Nanobody variants against a Pseudomonas Hpt domain-containing protein

The target was an Hpt domain-containing protein from Pseudomonas.

Target sequence: MAGDIDLTSLEQLSRGDTASLQSLLQDLAASNEQDMARLMQLFTQHDVTGLADLAHRVKGGARIIKAQRLIQACEALESACAGLNSAVLTEAVDGLQQAMEQLEQQLAVNLI

Starting nanobody, numbered sequentially like the target: QVQLVESGGGLVQAGGSLRLSCAASGRTYSIRSMGWFRQAPGKEREIVGAIRFIGGRTYYADSVRGRVTISRDYAQNTVYLQMNSLKPEDTAVYYCAASGPGKGLMILSESDVNYWGQGTQVTVSS

Here is the predicted structure of the unmutated complex.
């Protein structure tokens, strides 16, 4: 499965410098891990407003790095948070976790 | 840090049932999946099954399929292994396992595990 992020765009953001690219990838990996932990906390607490807020914030970052699968998972969670169906909410949270785990793997492959 | 504590092991007659529990403590928000392994005397430790913490998707090894059920209780950070129709071949030390950051999407082998419990003995008499 092709990775979700566009590494060419990241190389441009880092001005083509290998050390700067590594630092950016490390920051993205740390942020992604923190967001996955926060997702679990909010889901366990049944904090639907918090889930919608997290999805909105993660979507913003995902658009910057052009992570389309992550964007779509965030949109699904935002939509599920607006509804009343707990099964749809659970599926959307699971889907976002999967997208975050896929991003985690792509970042890990590109870190030295 | 995540600590895992198993309970519910013991002696049971063949054909009987037993429910194991595994309580997680510490940084439990980092757990992605939990599962159960077992090790019979003289054998390698093998997976019994696993469950994703969010969504509850399960995996079961073929050797136990249809006889075991894994479930979880988010509020208590606890995973259960319900075993039915027990056979003497199910005699083993049963270990709780958990995965988190840096591991695969689901526990399918020991390489997917970040944290292990101490194990609980299950003995099935004929």
């Amino acid at each position: 499965m092709a990775g979700d992020i566009d590494l060419t765009s990241l190389e441009q953001l880092s001005r083509g410098d290998t050390a700067s690219l590594q630092s950016l990838l490390q920051d993205l990996a740390a942020s992604n891990e923190q967001d996955m932990a926060r997702l679990m906390q909010l889901f366990t607490q049944h904090d639907v407003t918090g889930l919608a807020d997290l999805a909105h914030r993660v979507k913003g970052g995902a658009r910057i790095i052009k992570a389309q699968r992550l964007i779509q998972a965030c949109e699904a969670l935002e939509s599920a948070c607006a509804g009343l169906n707990s099964a749809v909410l659970t599926e959307a949270v699971d889907g976002l976790q999967q997208a975050m785990e896929q991003l985690e793997q792509q970042l890990a492959v590109n870190l030295i | 840090q995540v600590q895992l504590v198993e309970s519910g092991g013991g002696l049971v007659q063949a054909g009987g049932s037993l429910r194991l529990s595994c309580a997680a403590s510490g940084r439990t928000y980092s757990i992605r999946s939990m599962g159960w392994f077992r090790q019979a005397p003289g054998k390698e430790r093998e997976i019994v099954g696993a469950i994703r913490f969010i969504g509850g998707r399960t995996y079961y090894a073929d050797s136990v399929r249809g006889r075991v059920t894994i479930s979880r209780d988010y509020a208590q950070n606890t995973v259960y292994l319900q075993m039915n129709s027990l056979k003497p071949e199910d005699t083993a030390v049963y270990y709780c396992a958990a995965s988190g950051p840096g591991k695969g999407l689901m526990i399918l082998s020991e390489s997917d595990v970040n944290y292990w419990g101490q194990g609980t003995q299950v003995t099935v008499s004929s």

All structures and binding effects described here were predicted, and none was measured.

The first variant put leucine in place of the nanobody's Arg32 and alanine in place of Ile54. The predicted effect was strongly negative, with no reliable binding position. Arg32, in CDR1, had formed salt bridges with target Glu101 and Glu104, while Ile54, in CDR2, had rested against target Met40, Phe43, Val93 and Asp94. Losing either the charge or the hydrophobic bulk could have been responsible.

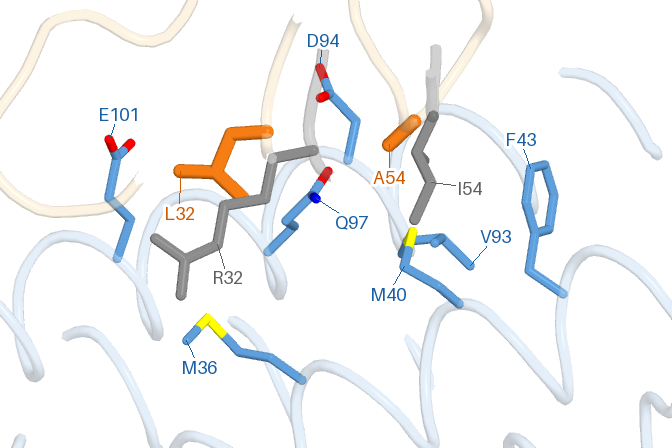
Replacements at 32 and 54 near target Met40, Phe43 and Glu101, with old side chains gray, new ones orange and target residues blue. Each close-up shows one of several predicted models, with close polar atoms joined by dashes; a bond that most other predictions lack is treated as absent in the text.

Aspartate in place of Tyr29, with alanine in place of Asn114, had a large negative predicted effect. The nanobody could not be placed with confidence. Asn114, in CDR3, had made no lasting contact, so suspicion fell on CDR1, where a short, charged side chain replaced a ring lying against target Ala37 and Gln41.

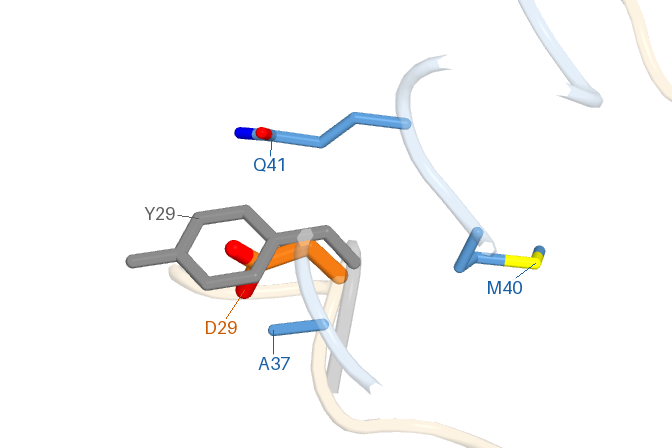
Aspartate at 29, laid onto the parent's pose, with target Ala37, Met40 and Gln41.

With aspartate in place of Arg52 and valine in place of Gly102, the predicted effect was sharply negative and the binding position uncertain. Arg52, in CDR2, had paired with target Asp94 and Glu101 and hydrogen-bonded to Gln97. Reversing its charge would be expected to repel that acidic surface. Gly102, in CDR3, had only grazed target Glu104, though valine may also have strained the loop.

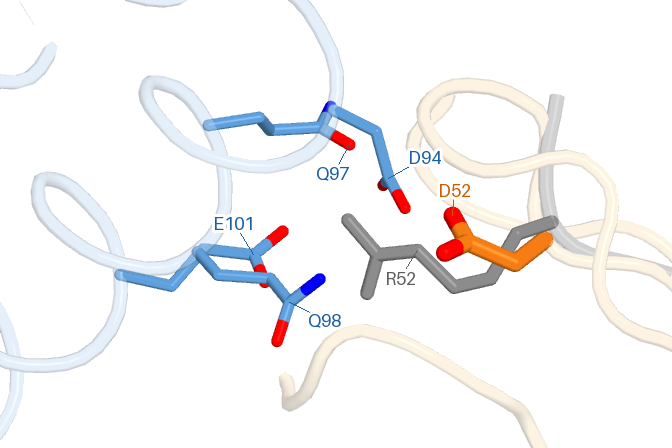
Aspartate at 52, laid onto the parent's pose, with target Asp94, Gln97 and Glu101.

Tryptophan in place of Phe53 and threonine in place of Gly55 together had a positive predicted effect, and this variant became the parent. The larger ring lay against target Met40, as phenylalanine had. Where glycine had merely brushed target Thr90, threonine settled against Asp94, extending the CDR2 footprint. Framework Tyr74 lost its contact with target Phe43.

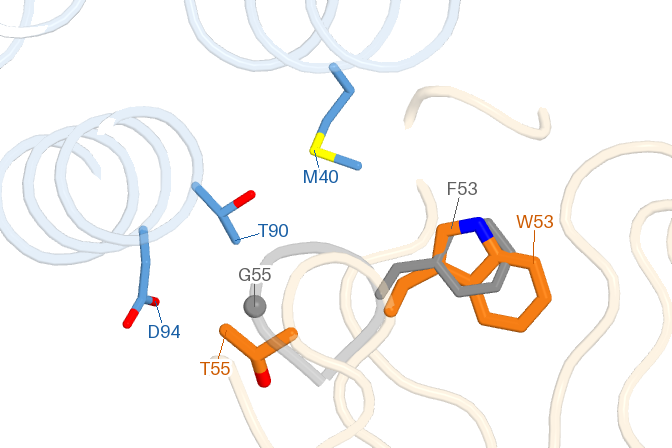
Tryptophan at 53 and threonine at 55, with target Met40, Thr90 and Asp94.

Glycine then went back in place of Thr55, and the predicted effect was negative. Contact with target Asp94 gave way to a light touch on Thr90, and the nanobody's Gly102 lost a backbone hydrogen bond to target Glu104. Tyr74 regained target Phe43 and Arg32 paired with target Glu33, evidently without compensating. Threonine therefore contributed in its own right and was kept, while the value of Trp53 remained unresolved.

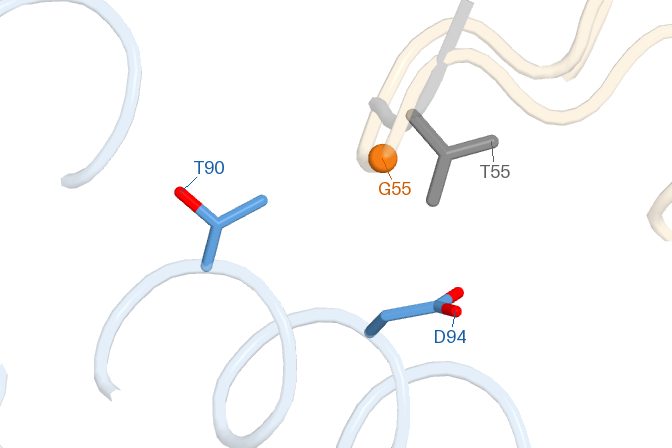
Glycine replacing Thr55, with target Thr90 and Asp94.

For isoleucine in place of Thr28, the predicted effect was strongly positive, making this the new parent. Neither side chain at this CDR1 position touched the target consistently, so the contacts did not explain the gain. An influence on the loop that presents Tyr29 is possible, but conjectural.

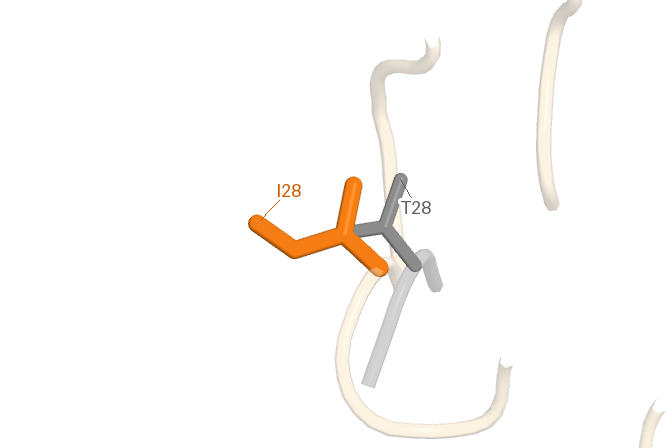
Isoleucine replacing Thr28, with no target residue close enough to draw.

Proline in place of Ile54, combined with isoleucine in place of Leu105, gave a strongly negative predicted effect. No dependable pose emerged. Ile54 had nestled among target Met40, Phe43, Val93, Asp94 and Gln97, and Leu105, in CDR3, had lain along target Gln97, Gln98 and Glu101. Proline offers less reach and constrains the backbone, which made it the likelier cause.

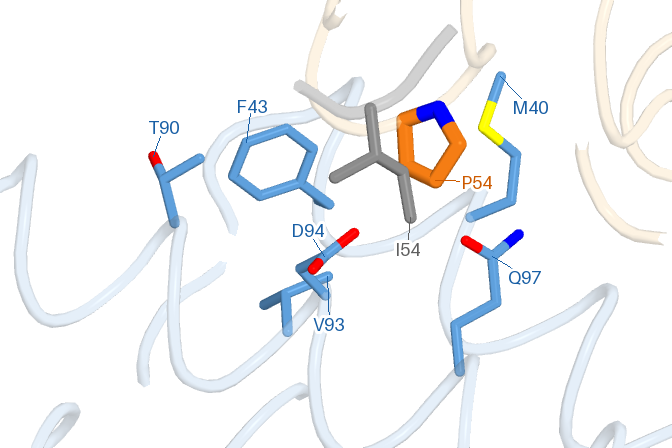
Proline replacing Ile54, with target Met40, Phe43, Val93 and Gln97.

The next variant carried arginine in place of Tyr29 and phenylalanine in place of Gly102. Its predicted effect was markedly negative, and its placement unresolved. In this parent, Tyr29 covered target Ala37, Met40, Gln41 and Thr44, an uncharged patch offering arginine no salt bridge. A bulky ring at 102 might also have disturbed the backbone hydrogen bond to target Glu104.

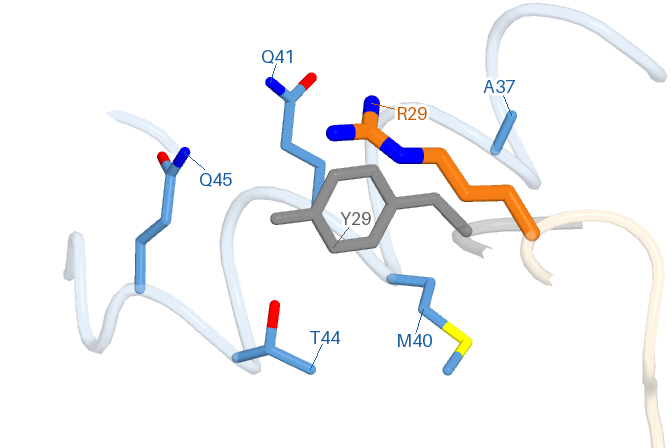
Arginine replacing Tyr29, with target Ala37, Met40, Gln41 and Thr44.

A large negative predicted effect came from tryptophan in place of Lys103 with asparagine in place of Gly104. The complex had no trustworthy arrangement. Both original CDR3 residues had only skimmed the target, near Glu101, so lost contacts explained little. Removing a positive charge beside acidic residues, or a flexible glycine from the loop, may have mattered.

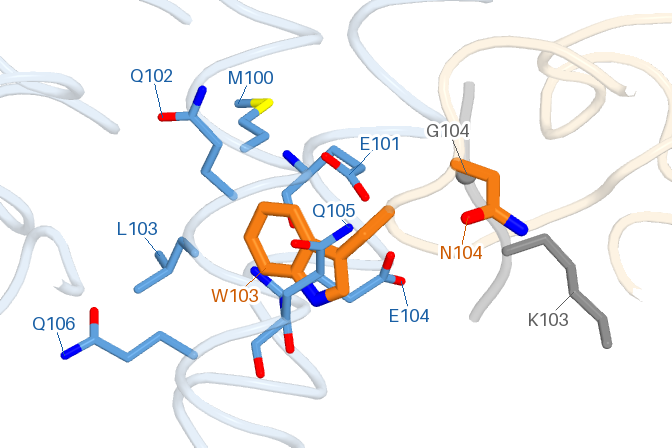
Tryptophan at 103 and asparagine at 104, laid onto the parent's pose, with target Glu101, Glu104 and their neighbors.

Serine in place of Tyr29 and methionine in place of Arg57 were strongly negative in predicted effect, leaving the pose in doubt. Arg57, in CDR2, had no stable partner on the target. The simpler explanation was that serine is too small to cover the stretch from target Ala37 to Thr44, although an indirect role for Arg57 could not be excluded.

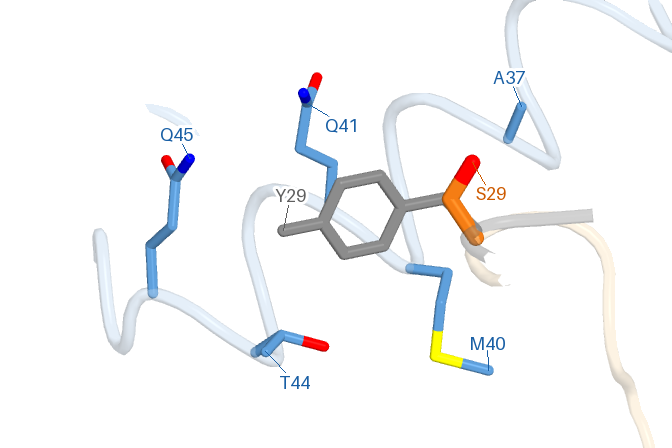
Serine replacing Tyr29, with target Ala37, Met40, Gln41 and Thr44.

Arginine was tried again in place of Tyr29, now with histidine in place of Lys103. The predicted effect was heavily negative, with no convincing pose. Lys103 had made only glancing contact with target Glu101 and Glu104. Similar results with different accompanying replacements pointed toward the loss of the tyrosine ring, without isolating it.

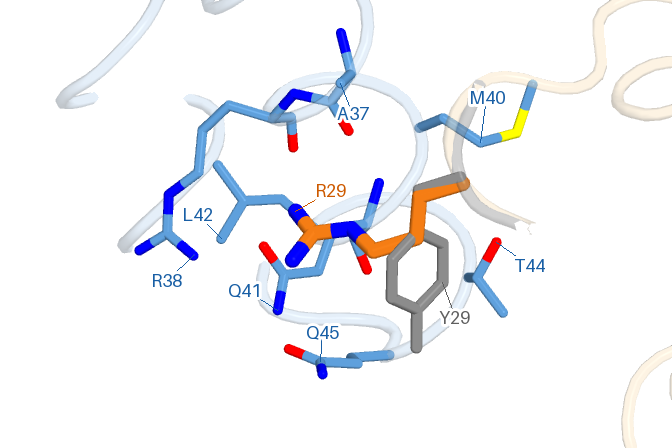
Arginine at 29, laid onto the parent's pose, with target Ala37, Met40, Gln41 and Thr44.

Tryptophan in place of Ile54, on its own, had a strongly negative predicted effect. The contacts around target Met40, Phe43 and Val93 gave way to an ill-defined pose. Hydrophobicity alone was apparently insufficient, and the broad, rigid indole probably could not fit where the compact, branched isoleucine had sat.

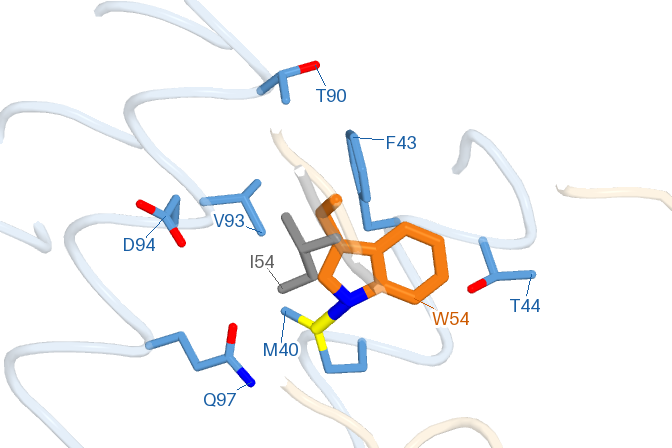
Tryptophan replacing Ile54, with target Met40, Phe43, Val93 and Asp94.

When tryptophan went in place of Tyr29, the predicted effect was negative by a wide margin. The new ring still met target Ala37 and Gln41 but lost Met40 and Thr44. The larger aromatic thus reached less of the patch, suggesting that tyrosine's particular shape mattered.

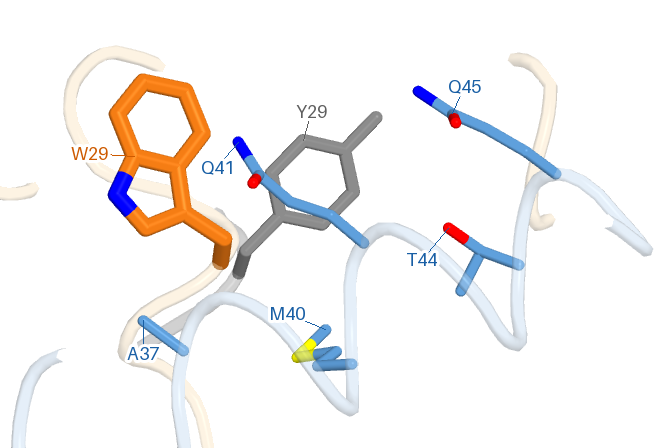
Tryptophan replacing Tyr29, with target Ala37, Met40, Gln41 and Thr44.

Aspartate in place of Pro101, with arginine in place of Lys103, produced a large negative predicted effect. Proline, in CDR3, had leaned on target Glu33, whereas aspartate ended up near target Glu101, probably an unfavorable meeting of like charges. Arg103 found no steady partner. The nanobody shifted, with Tyr29 leaving target Gln41 and Thr44 for Glu33 and Met36, and Arg32 losing its contact with target Met36.

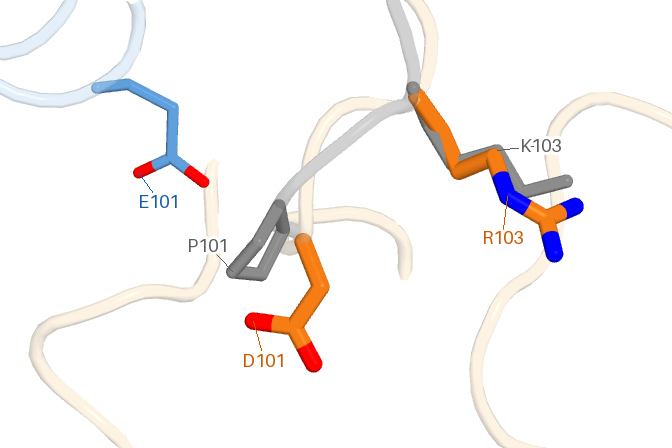
Aspartate at 101 and arginine at 103 with target Glu101, the parent laid onto the new pose.

Leucine in place of Arg32 was next paired with isoleucine in place of Leu105, and the predicted effect was negative. Leu32 lay against target Gln97 and Glu101, giving up arginine's contact with Met36 and salt bridge to Glu104. Ile105 retained only target Gln98. In the shifted pose, the nanobody's Arg27 took over target Glu104, Tyr29 traded target Gln41 and Thr44 for Glu33, and Arg52 lost its hydrogen bond to target Gln97. Each replacement had earlier accompanied a change at Ile54, so this milder loss hinted that position 54 had driven those larger ones.

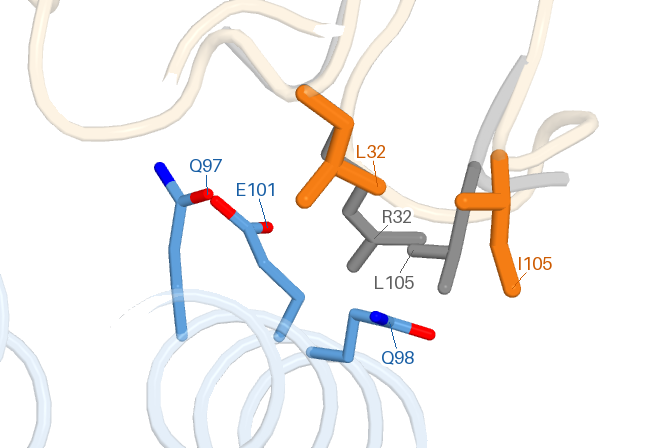
Leucine at 32 and isoleucine at 105 with target Gln97, Gln98 and Glu101, the parent laid onto the new pose.

Serine in place of Tyr29, this time with asparagine in place of Gly102, had a strongly negative predicted effect. Serine reached only target Ala37, while Asn102 preserved the backbone hydrogen bond to target Glu104. That bond did not require glycine, and the shrunken contact at 29 seemed the more probable cause.

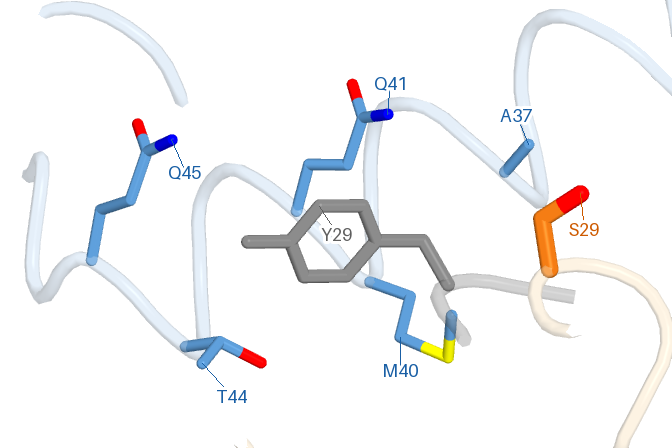
Serine replacing Tyr29, with target Ala37, Met40, Gln41 and Thr44.

For phenylalanine in place of Leu105, the predicted effect was steeply negative. The ring kept target Gln98 and Glu101 but lost Gln97, and Tyr29 slipped off target Thr44. Arg32 gained a salt bridge with target Glu101, and Tyr74 returned to target Phe43. These mixed changes did not fully explain so large a loss, though leucine presumably fitted the helix surface better.

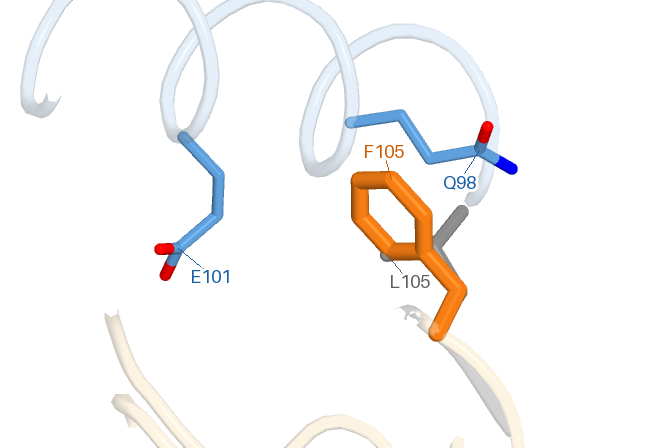
Phenylalanine at 105 with target Gln98 and Glu101, the parent laid onto the new pose.

The best design overall carried Ile28, Trp53 and Thr55. Its predicted binding was far better than that of the starting nanobody, and its interface was modelled with moderate confidence.

Final sequence: QVQLVESGGGLVQAGGSLRLSCAASGRIYSIRSMGWFRQAPGKEREIVGAIRWITGRTYYADSVRGRVTISRDYAQNTVYLQMNSLKPEDTAVYYCAASGPGKGLMILSESDVNYWGQGTQVTVSS

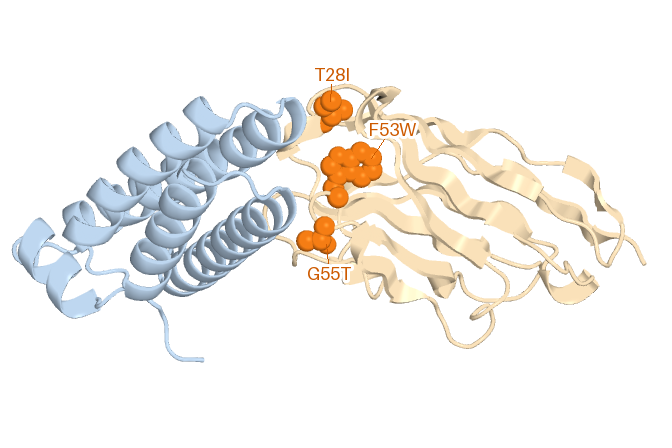
The final complex, with the target pale blue, the nanobody pale orange and side chains differing from the start as orange spheres.

Against this helical surface, the predictions favored closely fitted side chains bordered by positive charge. They favored tyrosine at nanobody position 29, over target Ala37, Met40, Gln41 and Thr44; isoleucine at 54, against target Met40, Phe43 and Val93; and leucine at 105, along target Gln97, Gln98 and Glu101. Threonine at 55 was preferred to glycine beside target Asp94, and isoleucine to threonine at 28, despite making no steady contact. An aromatic ring at 53 covered target Met40 throughout the successive parents.

On less direct evidence from paired replacements, the predictions favored keeping Arg32 and Arg52 opposite target Glu104 and Asp94, respectively, along with the CDR3 stretch that sets Pro101 against target Glu33 and the backbone of 102 against target Glu104. They disfavored larger rings at 29, 54 and 105 and, more tentatively, small or charged residues at 29, alanine or proline at 54, and acidic side chains at 52 or 101, which face an already acidic target surface.